Mutations in an antibody Fv directed at a PemK/MazF family toxin

The target was a bacterial PemK/MazF family toxin of a type II toxin-antitoxin system.

Target sequence: MTGSSDQPFIRRDVVLVNFLFSEETGSKRRPVLVLSSPEYHQGRQESVVAAVTSNTRRVLPGDLLMDDWEHAGLPLPSVVTGIIRTIKQGMIERKLGQVSDKDMANVEINLINTLGLKG

Starting Fv, numbered sequentially along each chain: VH: QVQLVQSGAEVKKPGASVKVSCKAFGYTFIHFSIHWVRQAPGQGLEWVGWIDPESGETNYAQKFQGRVTMTRDTSISTAYMELSRLRSDDTAVYYCARGGFEPGILNIWGQGTMVTVSS VL: DIQMTQSPSSVSASVGDRVTIACRASESIDDKLNWYQQRPGKAPQLLIYAASNLYSGVPSRFSGSGSGTDFTLTINSLQPEDFATYYCQQGKELPLTFGGGTKLEIK

The predicted pose of the binder on its target:
């Protein structure tokens, strides 16, 4: 891990995750948003994340078009999708930044709706 | 602010070499690829190659294979392109540009460096 | 290598006009087509990525469409600052390749 990986990754972190190698060069790295709490991360190897994409044309229910994508460390206008995955914490290479308070509040509203949770 | 700043114009004789620098500001240099694209006077854009600043891995267009070398110095967030055995048809503006996680998208460009090759 | 053919090579138009620029790839590039604007004496700037996504700060009068091999850039209600050269570029595979450019001139 690089120097930025010495600290635990926490909820709201936008992180770079190393997935399977692509046909292009090297490993395929994709940004994700950490959703799970530090408490969830203790005693296990998993983290719950939302996929992040630069495809802003198709914003489906559960997706959030980010207001503050650049300050979160992303290179292009981006969407926090409603695609929720469990990954191994060891797949996280580095922190790119954090989502803003405004964007995270909206992600949280979308999660409640996506998961059918009661207020 | 995110920007790429290139070294100044160069005048060279045929057979010489030139080394152009590209310094990154406002983002973490190793997070994104650096591409080099050139433009001869009055002509279109031609991709020269790219470098992954983290690993140092490179890929060069076949036309430049054996004459171009791309390097970087991560301690000063700077990429370099060196072109050897210069010919008059190498006269062009040379741009560096930042790619993203989808490396085919060049979202930030340097101001360009004019390289003139004349006897 | 994937060859990109751009047409027309130049367009003469007036402020307020609608302009359409075409780009064709020699083989399918899915939606991996990007558009750049280059004003005289300046570096190119990203306008549209992945066929139809507007980059940050790009006015909504710009739009892109297409997939596979045939793509278009449309400028609705042309403004004085839009007189520039436009390039398409495929981002599917290396080497990255550009169209020949379309010079949009004031008339």
């Amino acid at each position: 891990m690089t120097g930025s990986s010495d600290q635990p990754f926490i909820r709201r972190d936008v992180v770079l995750v190393n997935f399977l190698f692509s046909e292009e060069t090297g490993s395929k790295r994709r940004p994700v948003l950490v959703l799970s709490s530090p408490e969830y991360h203790q005693g296990r190897q998993e983290s719950v994340v939302a996929a992040v994409t630069s495809n802003t044309r198709r914003v489906l229910p559960g997706d959030l078009l980010m207001d503050d994508w650049e300050h979160a460390g992303l290179p292009l206008p981006s969407v926090v999708t409603g695609i929720i995955r469990t990954i191994k914490q060891g797949m996280i290479e580095r922190k790119l930044g954090q989502v803003s308070d405004k964007d995270m509040a909206n992600v949280e509203i979308n999660l409640i709706n996506t998961l059918g949770l009661k207020g | 602010q995110v920007q790429l700043v290139q070294s100044g114009a160069e005048v060279k004789k045929p057979g010489a070499s030139v080394k152009v620098s590209c310094k990154a500001f406002g983002y973490t240099f190793i997070h994104f690829s650096i591409h080099w694209v050139r433009q001869a006077p009055g002509q279109g854009l031609e991709w020269v190659g790219w470098i992954d600043p983290e690993s140092g891995e490179t890929n060069y267009a076949q036309k430049f294979q054996g004459r171009v070398t791309m390097t970087r110095d991560t301690s000063i967030s700077t990429a370099y392109m060196e072109l050897s055995r210069l010919r008059s048809d190498d006269t062009a503006v040379y741009y560096c540009a930042r790619g993203g996680f989808e490396p085919g998208i060049l979202n930030i460009w340097g101001q360009g460096t004019m390289v003139t090759v004349s006897s | 290598d994937i060859q990109m053919t751009q047409s027309p090579s130049s367009v003469s138009a007036s402020v307020g006009d609608r302009v359409t620029i075409a780009c064709r790839a020699s083989e399918s590039i899915d939606d991996k087509l990007n558009w750049y604007q280059q004003r005289p004496g300046k570096a190119p700037q990203l306008l549209i990525y992945a066929a139809s996504n507007l980059y940050s700060g790009v006015p909504s009068r710009f739009s892109g469409s297409g997939s596979g091999t045939d793509f278009t850039l449309t400028i609705n209600s042309l403004q004085p600052e839009d007189f520039a050269t436009y390039y398409c570029q495929q981002g599917k595979e290396l080497p990255l390749t550009f169209g020949g450019g379309t010079k949009l001139e004031i008339k």

All structures and binding effects described here were computed, and none was measured.

(1) The first round introduced heavy H31G/P103H. Heavy H31, in CDR-H1, lay against target R94 and L96, while heavy P103, in CDR-H3, had no consistent partner. The variant was expected to bind more weakly than the starting design, which remained the current lead. No reliable bound structure emerged. Losing the histidine ring or the proline's constraint on the loop may have been responsible, but the two effects could not be separated.

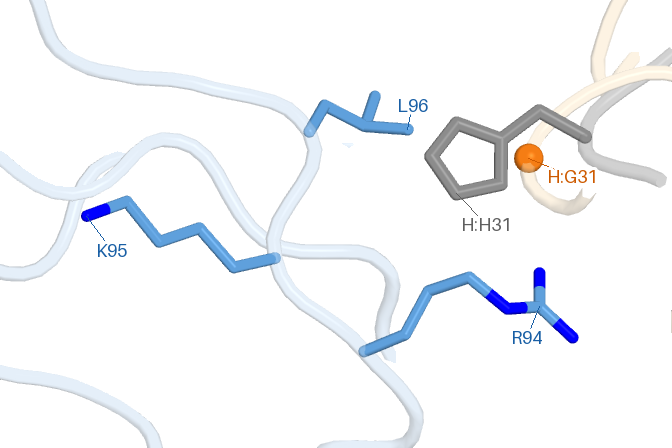
Heavy H31G beside target R94, K95 and L96, with the old side chain in gray, the new in orange and target residues in blue. Throughout, dashed lines are the polar contacts of just the one model drawn; the text follows the consensus of the predictions, so the two can differ.

(2) Heavy G104R replaced a CDR-H3 glycine that made no lasting contact with the target. In the model, the mutation made the Fv less sticky toward the toxin, and it was dropped. The variant could not be placed with confidence, so contacts offered no explanation. The loop may have needed the small size or backbone freedom of glycine.

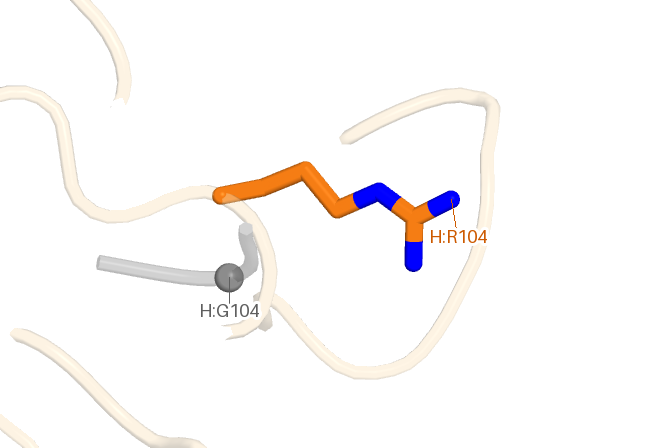
Heavy G104R, with no target residue near enough to be drawn.

(3) Light S56M altered a CDR-L2 serine that rested on target W69. With this mutation, the complex was predicted to be far less stable, and the serine was kept. The binding geometry became uncertain, possibly because a long methionine could not fit beside the tryptophan.

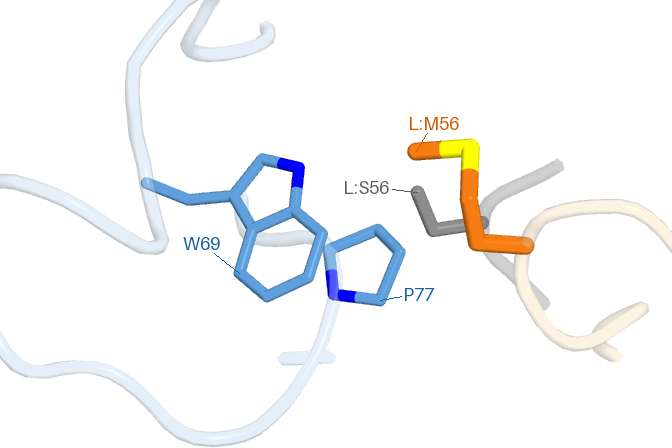
Light S56M near target W69 and P77.

(4) Heavy F101Y added a hydroxyl to a CDR-H3 ring seated among target L16, P31, P75 and L96. Binding was expected to be stronger than that of the current lead, and the mutation was carried forward. The tyrosine retained the contacts with target L16, P31 and P75, though not L96. Elsewhere, the backbones of heavy I30 and H31 gained hydrogen bonds to target R94, and heavy H31 gave up packing against that arginine while bonding to the backbone of target K95. The tyrosine probably preserved the hydrophobic fit while letting CDR-H1 settle into better polar contacts.

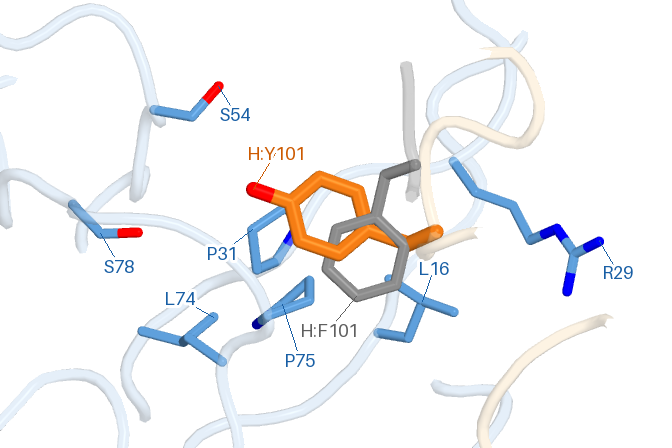
Heavy F101Y among target L16, R29, P31, S54, L74, P75 and S78.

(5) Light N53L changed a CDR-L2 asparagine that hydrogen-bonded to the backbone of target T56. The mutation lowered the modelled affinity and was not retained. Leucine leaned on target N55 and R57 but could not form that bond, and light Y49 also lost its hydrogen bond to the backbone of target P77. The exposed backbone here apparently suited a polar partner better than a nonpolar one of similar size.

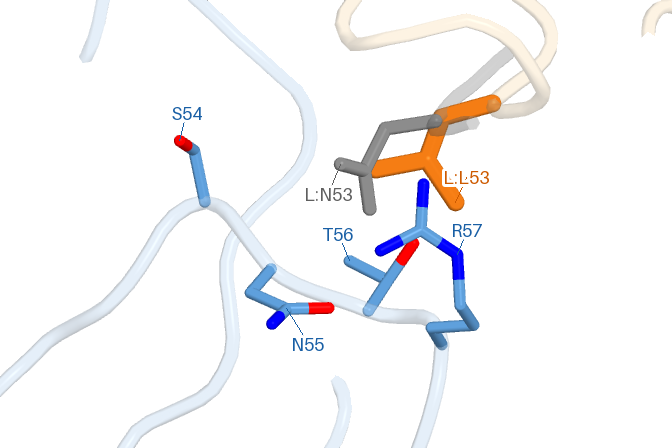
Light N53L alongside target S54, N55, T56 and R57.

(6) This round combined heavy G100P with light Y49R. The CDR-H3 glycine only grazed target P75, whereas the framework tyrosine packed against target S54, L76 and P77 and hydrogen-bonded to the backbones of S54 and P77. With both mutations, the computed complex was much less stable, so the current lead stood. No dependable arrangement was found. Loss of the tyrosine's contacts was a plausible cause, although proline could also have distorted CDR-H3.

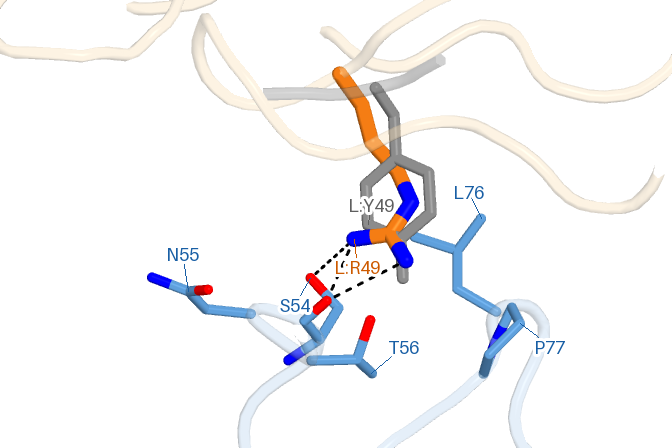
Light Y49R with target S54, N55, T56, L76 and P77.

(7) Heavy N107S was paired with light L94E. Heavy N107, in CDR-H3, hydrogen-bonded to the backbone of target P75, and light L94, in CDR-L3, had no regular contact. The variant was expected to bind more tightly and became the current lead. The serine only brushed target P75 and L76, and the glutamate found no steady partner, but heavy R98 now packed against target P75 and bonded to its backbone. The smaller serine may have made room for that arginine, though neither mutation was tested alone.

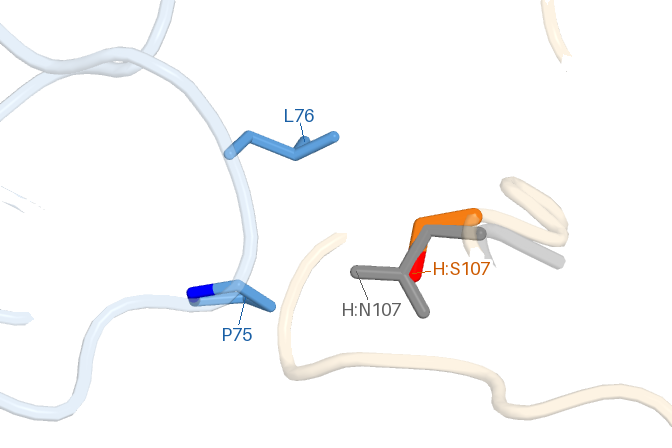
Heavy N107S next to target P75 and L76.

(8) Heavy Y101W enlarged the ring that lay on target L16, P31 and P75. The mutation loosened the Fv's predicted hold, and tyrosine stayed. Tryptophan contacted target L16 and L96 but lost both prolines, suggesting that the fused ring sat differently in a patch better matched to a single ring.

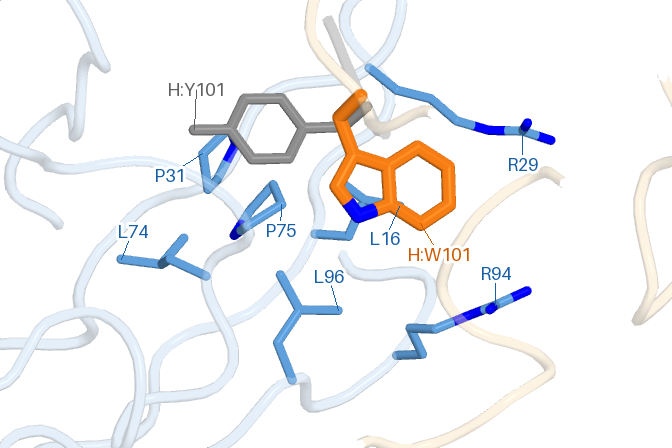
Heavy Y101W among target L16, R29, P31, L74, P75, R94 and L96.

(9) Heavy F32V and light Y49G were made together. Heavy F32, in CDR-H1, covered target P75, while light Y49 bridged target S54, L76 and P77 through packing and hydrogen bonds. Given these mutations, the complex was predicted to be far less stable, and neither was kept. The Fv had no well-defined position on the target. Removing aromatic surface from both chains probably left the target's P75 to P77 stretch poorly held, though each mutation's share was unknown.

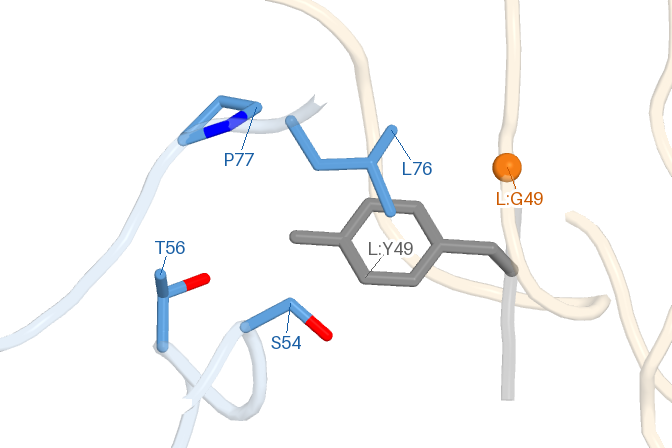
Light Y49G near target S54, T56, L76 and P77.

(10) Light Y55V replaced a CDR-L2 tyrosine lying against target L76 and P77. Expected binding was much weaker than for the current lead, which was unchanged. No trustworthy structure was obtained, but the short, branched valine presumably could not cover the leucine and proline as the flat ring had.

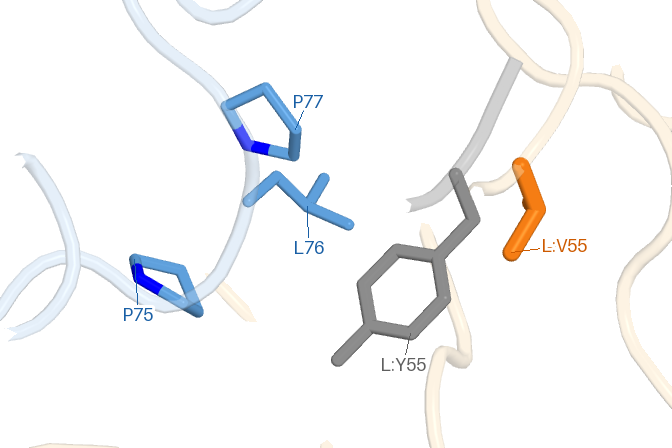
Light Y55V beside target P75, L76 and P77.

(11) Heavy G104P was combined with light K32E, in CDR-L1. Neither original residue touched the target consistently. The pair made the modelled Fv far less adherent and was discarded. Its placement was uncertain, and contacts did not explain the loss. As in round 2, CDR-H3 may have depended on its glycine, but the charge reversal could also have contributed.

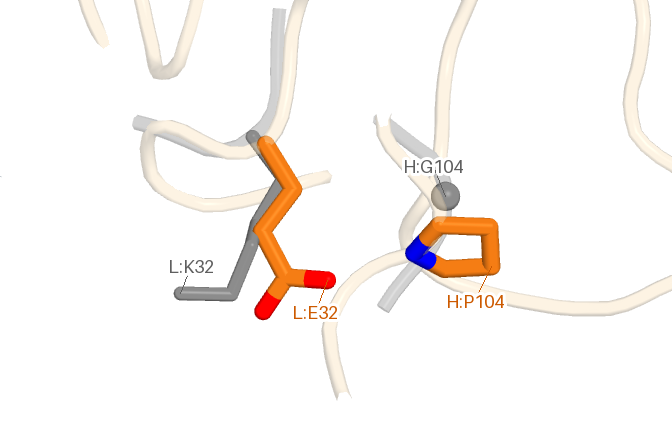
Heavy G104P and light K32E, with no target residue close enough to be drawn.

(12) Heavy F32I exchanged the ring resting on target P75 for a branched aliphatic group. With isoleucine, the computed stability of the complex fell sharply, and phenylalanine was retained. No convincing binding mode remained. Hydrophobicity alone seemed insufficient, perhaps because proline packs particularly well against an aromatic face.

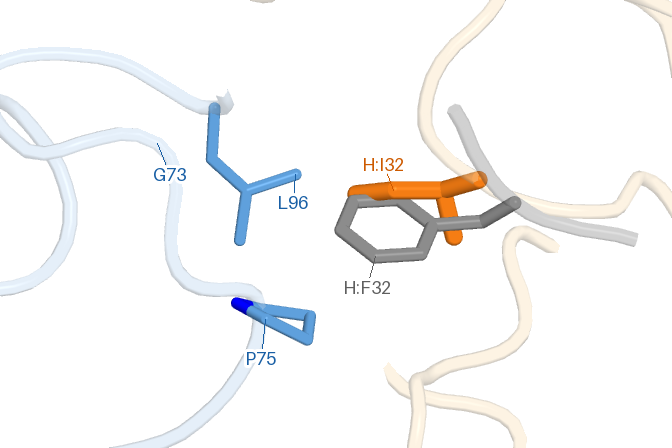
Heavy F32I with target G73, P75 and L96.

(13) Light S52A/S56G trimmed two CDR-L2 serines, the first in marginal contact with target R57 and the second against target W69. Stronger binding was expected, and this variant became the current lead. Light A52 packed against target R57, while light G56 only skimmed target W69 and P77. Alanine may have suited the aliphatic stem of the arginine, or glycine may have eased the fit near the tryptophan, consistent with round 3. Their contributions were not isolated.

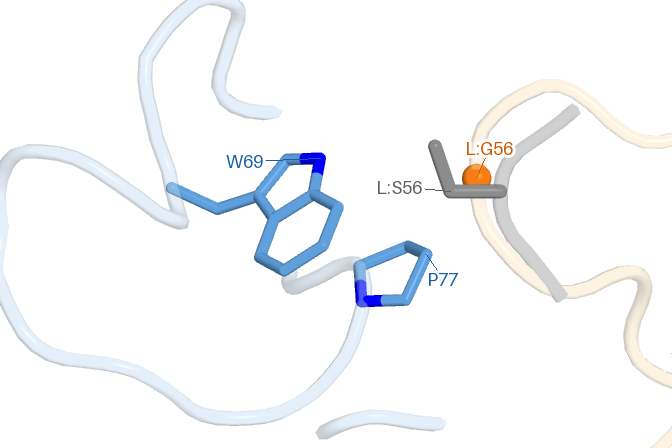
Light S56G near target W69 and P77.

(14) Heavy G100W put a large ring where glycine had scarcely reached target P75. The mutation greatly reduced the predicted affinity and was set aside. Tryptophan packed against target L16, P31, L74, P75 and L96, but the Fv shifted. Heavy I30 and H31 lost their backbone hydrogen bonds to target R94, heavy V2 left target E70, and heavy D52 approached the like-charged target E93. These costs apparently outweighed both the added packing and new contacts between heavy E102 and target T53.

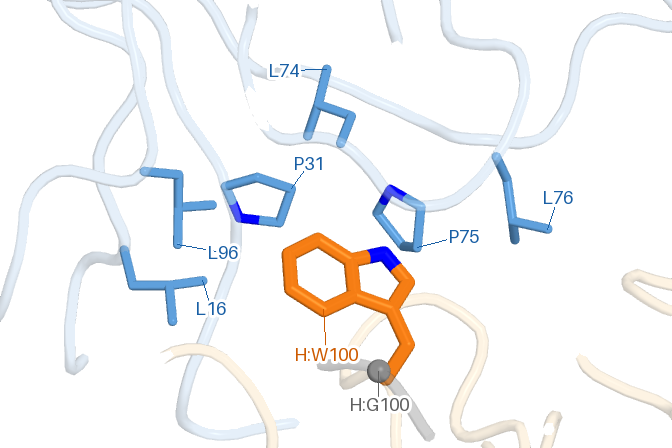
Heavy G100W among target L16, P31, L74, P75, L76 and L96.

(15) Heavy I30D/F32V altered CDR-H1, where the isoleucine's backbone bonded to target R94 and the phenylalanine lay on target P75. With this pair, the complex was predicted to be less stable, and the current lead was kept. Heavy D30 preserved the backbone bond, but heavy V32 hardly met target P75. Lost cover of the proline was a likely cost, despite new packing of heavy E54 on target R94 and heavy Y101 on target L96. Why the loss was milder than with heavy F32I was unclear.

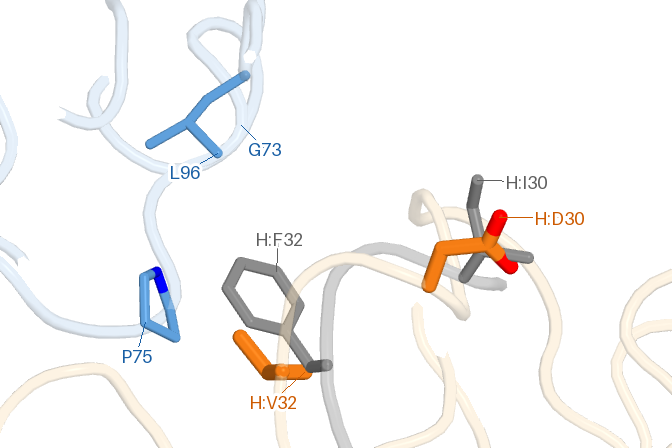
Heavy I30D/F32V with target G73, P75 and L96.

(16) Heavy E102T shortened a CDR-H3 residue that hydrogen-bonded to target S54. In the model, the mutation weakened the Fv's grip, and it was not adopted. Threonine made no persistent contact, probably because it lacked the reach of glutamate.

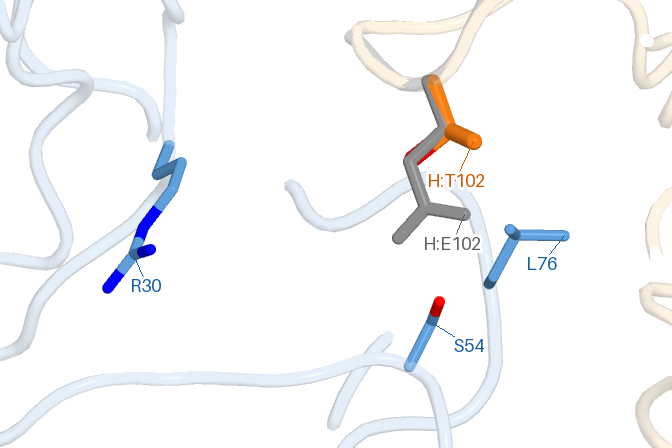
Heavy E102T near target R30, S54 and L76.

The best design overall came from round 13 and carried heavy F101Y/N107S and light S52A/S56G/L94E. It was predicted to bind far better than the starting Fv, through a confidently modelled interface.

Final sequence: VH: QVQLVQSGAEVKKPGASVKVSCKAFGYTFIHFSIHWVRQAPGQGLEWVGWIDPESGETNYAQKFQGRVTMTRDTSISTAYMELSRLRSDDTAVYYCARGGYEPGILSIWGQGTMVTVSS VL: DIQMTQSPSSVSASVGDRVTIACRASESIDDKLNWYQQRPGKAPQLLIYAAANLYGGVPSRFSGSGSGTDFTLTINSLQPEDFATYYCQQGKEEPLTFGGGTKLEIK

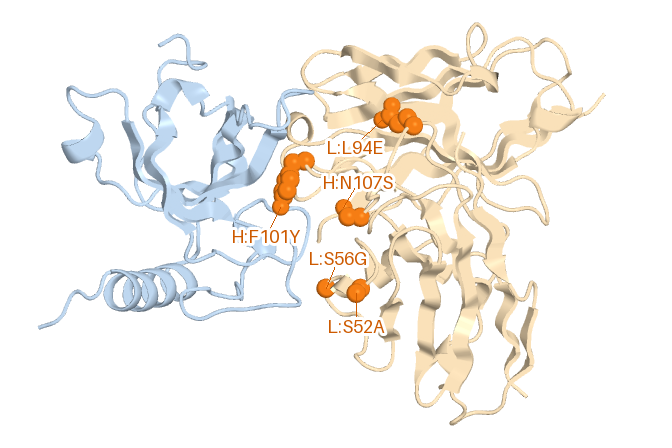
The whole final complex, with the target in pale blue, the Fv in pale orange and side chains that differ from the start as orange spheres.

The predictions favored aromatic side chains around the target's P75, L76 and P77 loop. Heavy F32 and light Y49 and Y55 supplied rings, supported by the aliphatic heavy I105. At heavy 101, which also met target L16 and P31, tyrosine was preferred to phenylalanine and tryptophan. Polar contacts framed this core: target R94 formed a salt bridge with heavy E54 and hydrogen bonds with the backbones of heavy I30 and H31, while heavy E102 reached target S54. Heavy H31, heavy R98 and light N53 bonded to the target backbone at K95, P75 and T56, respectively.

Small residues were favored at light 52 and 56 and heavy 107, although those gains came from paired mutations, and glycine was best retained at heavy 100 and 104. The predictions argued against replacing the core rings with nonaromatic groups, removing side chains that hydrogen-bond to the target, and adding bulk that gains local packing by displacing the rest of the interface.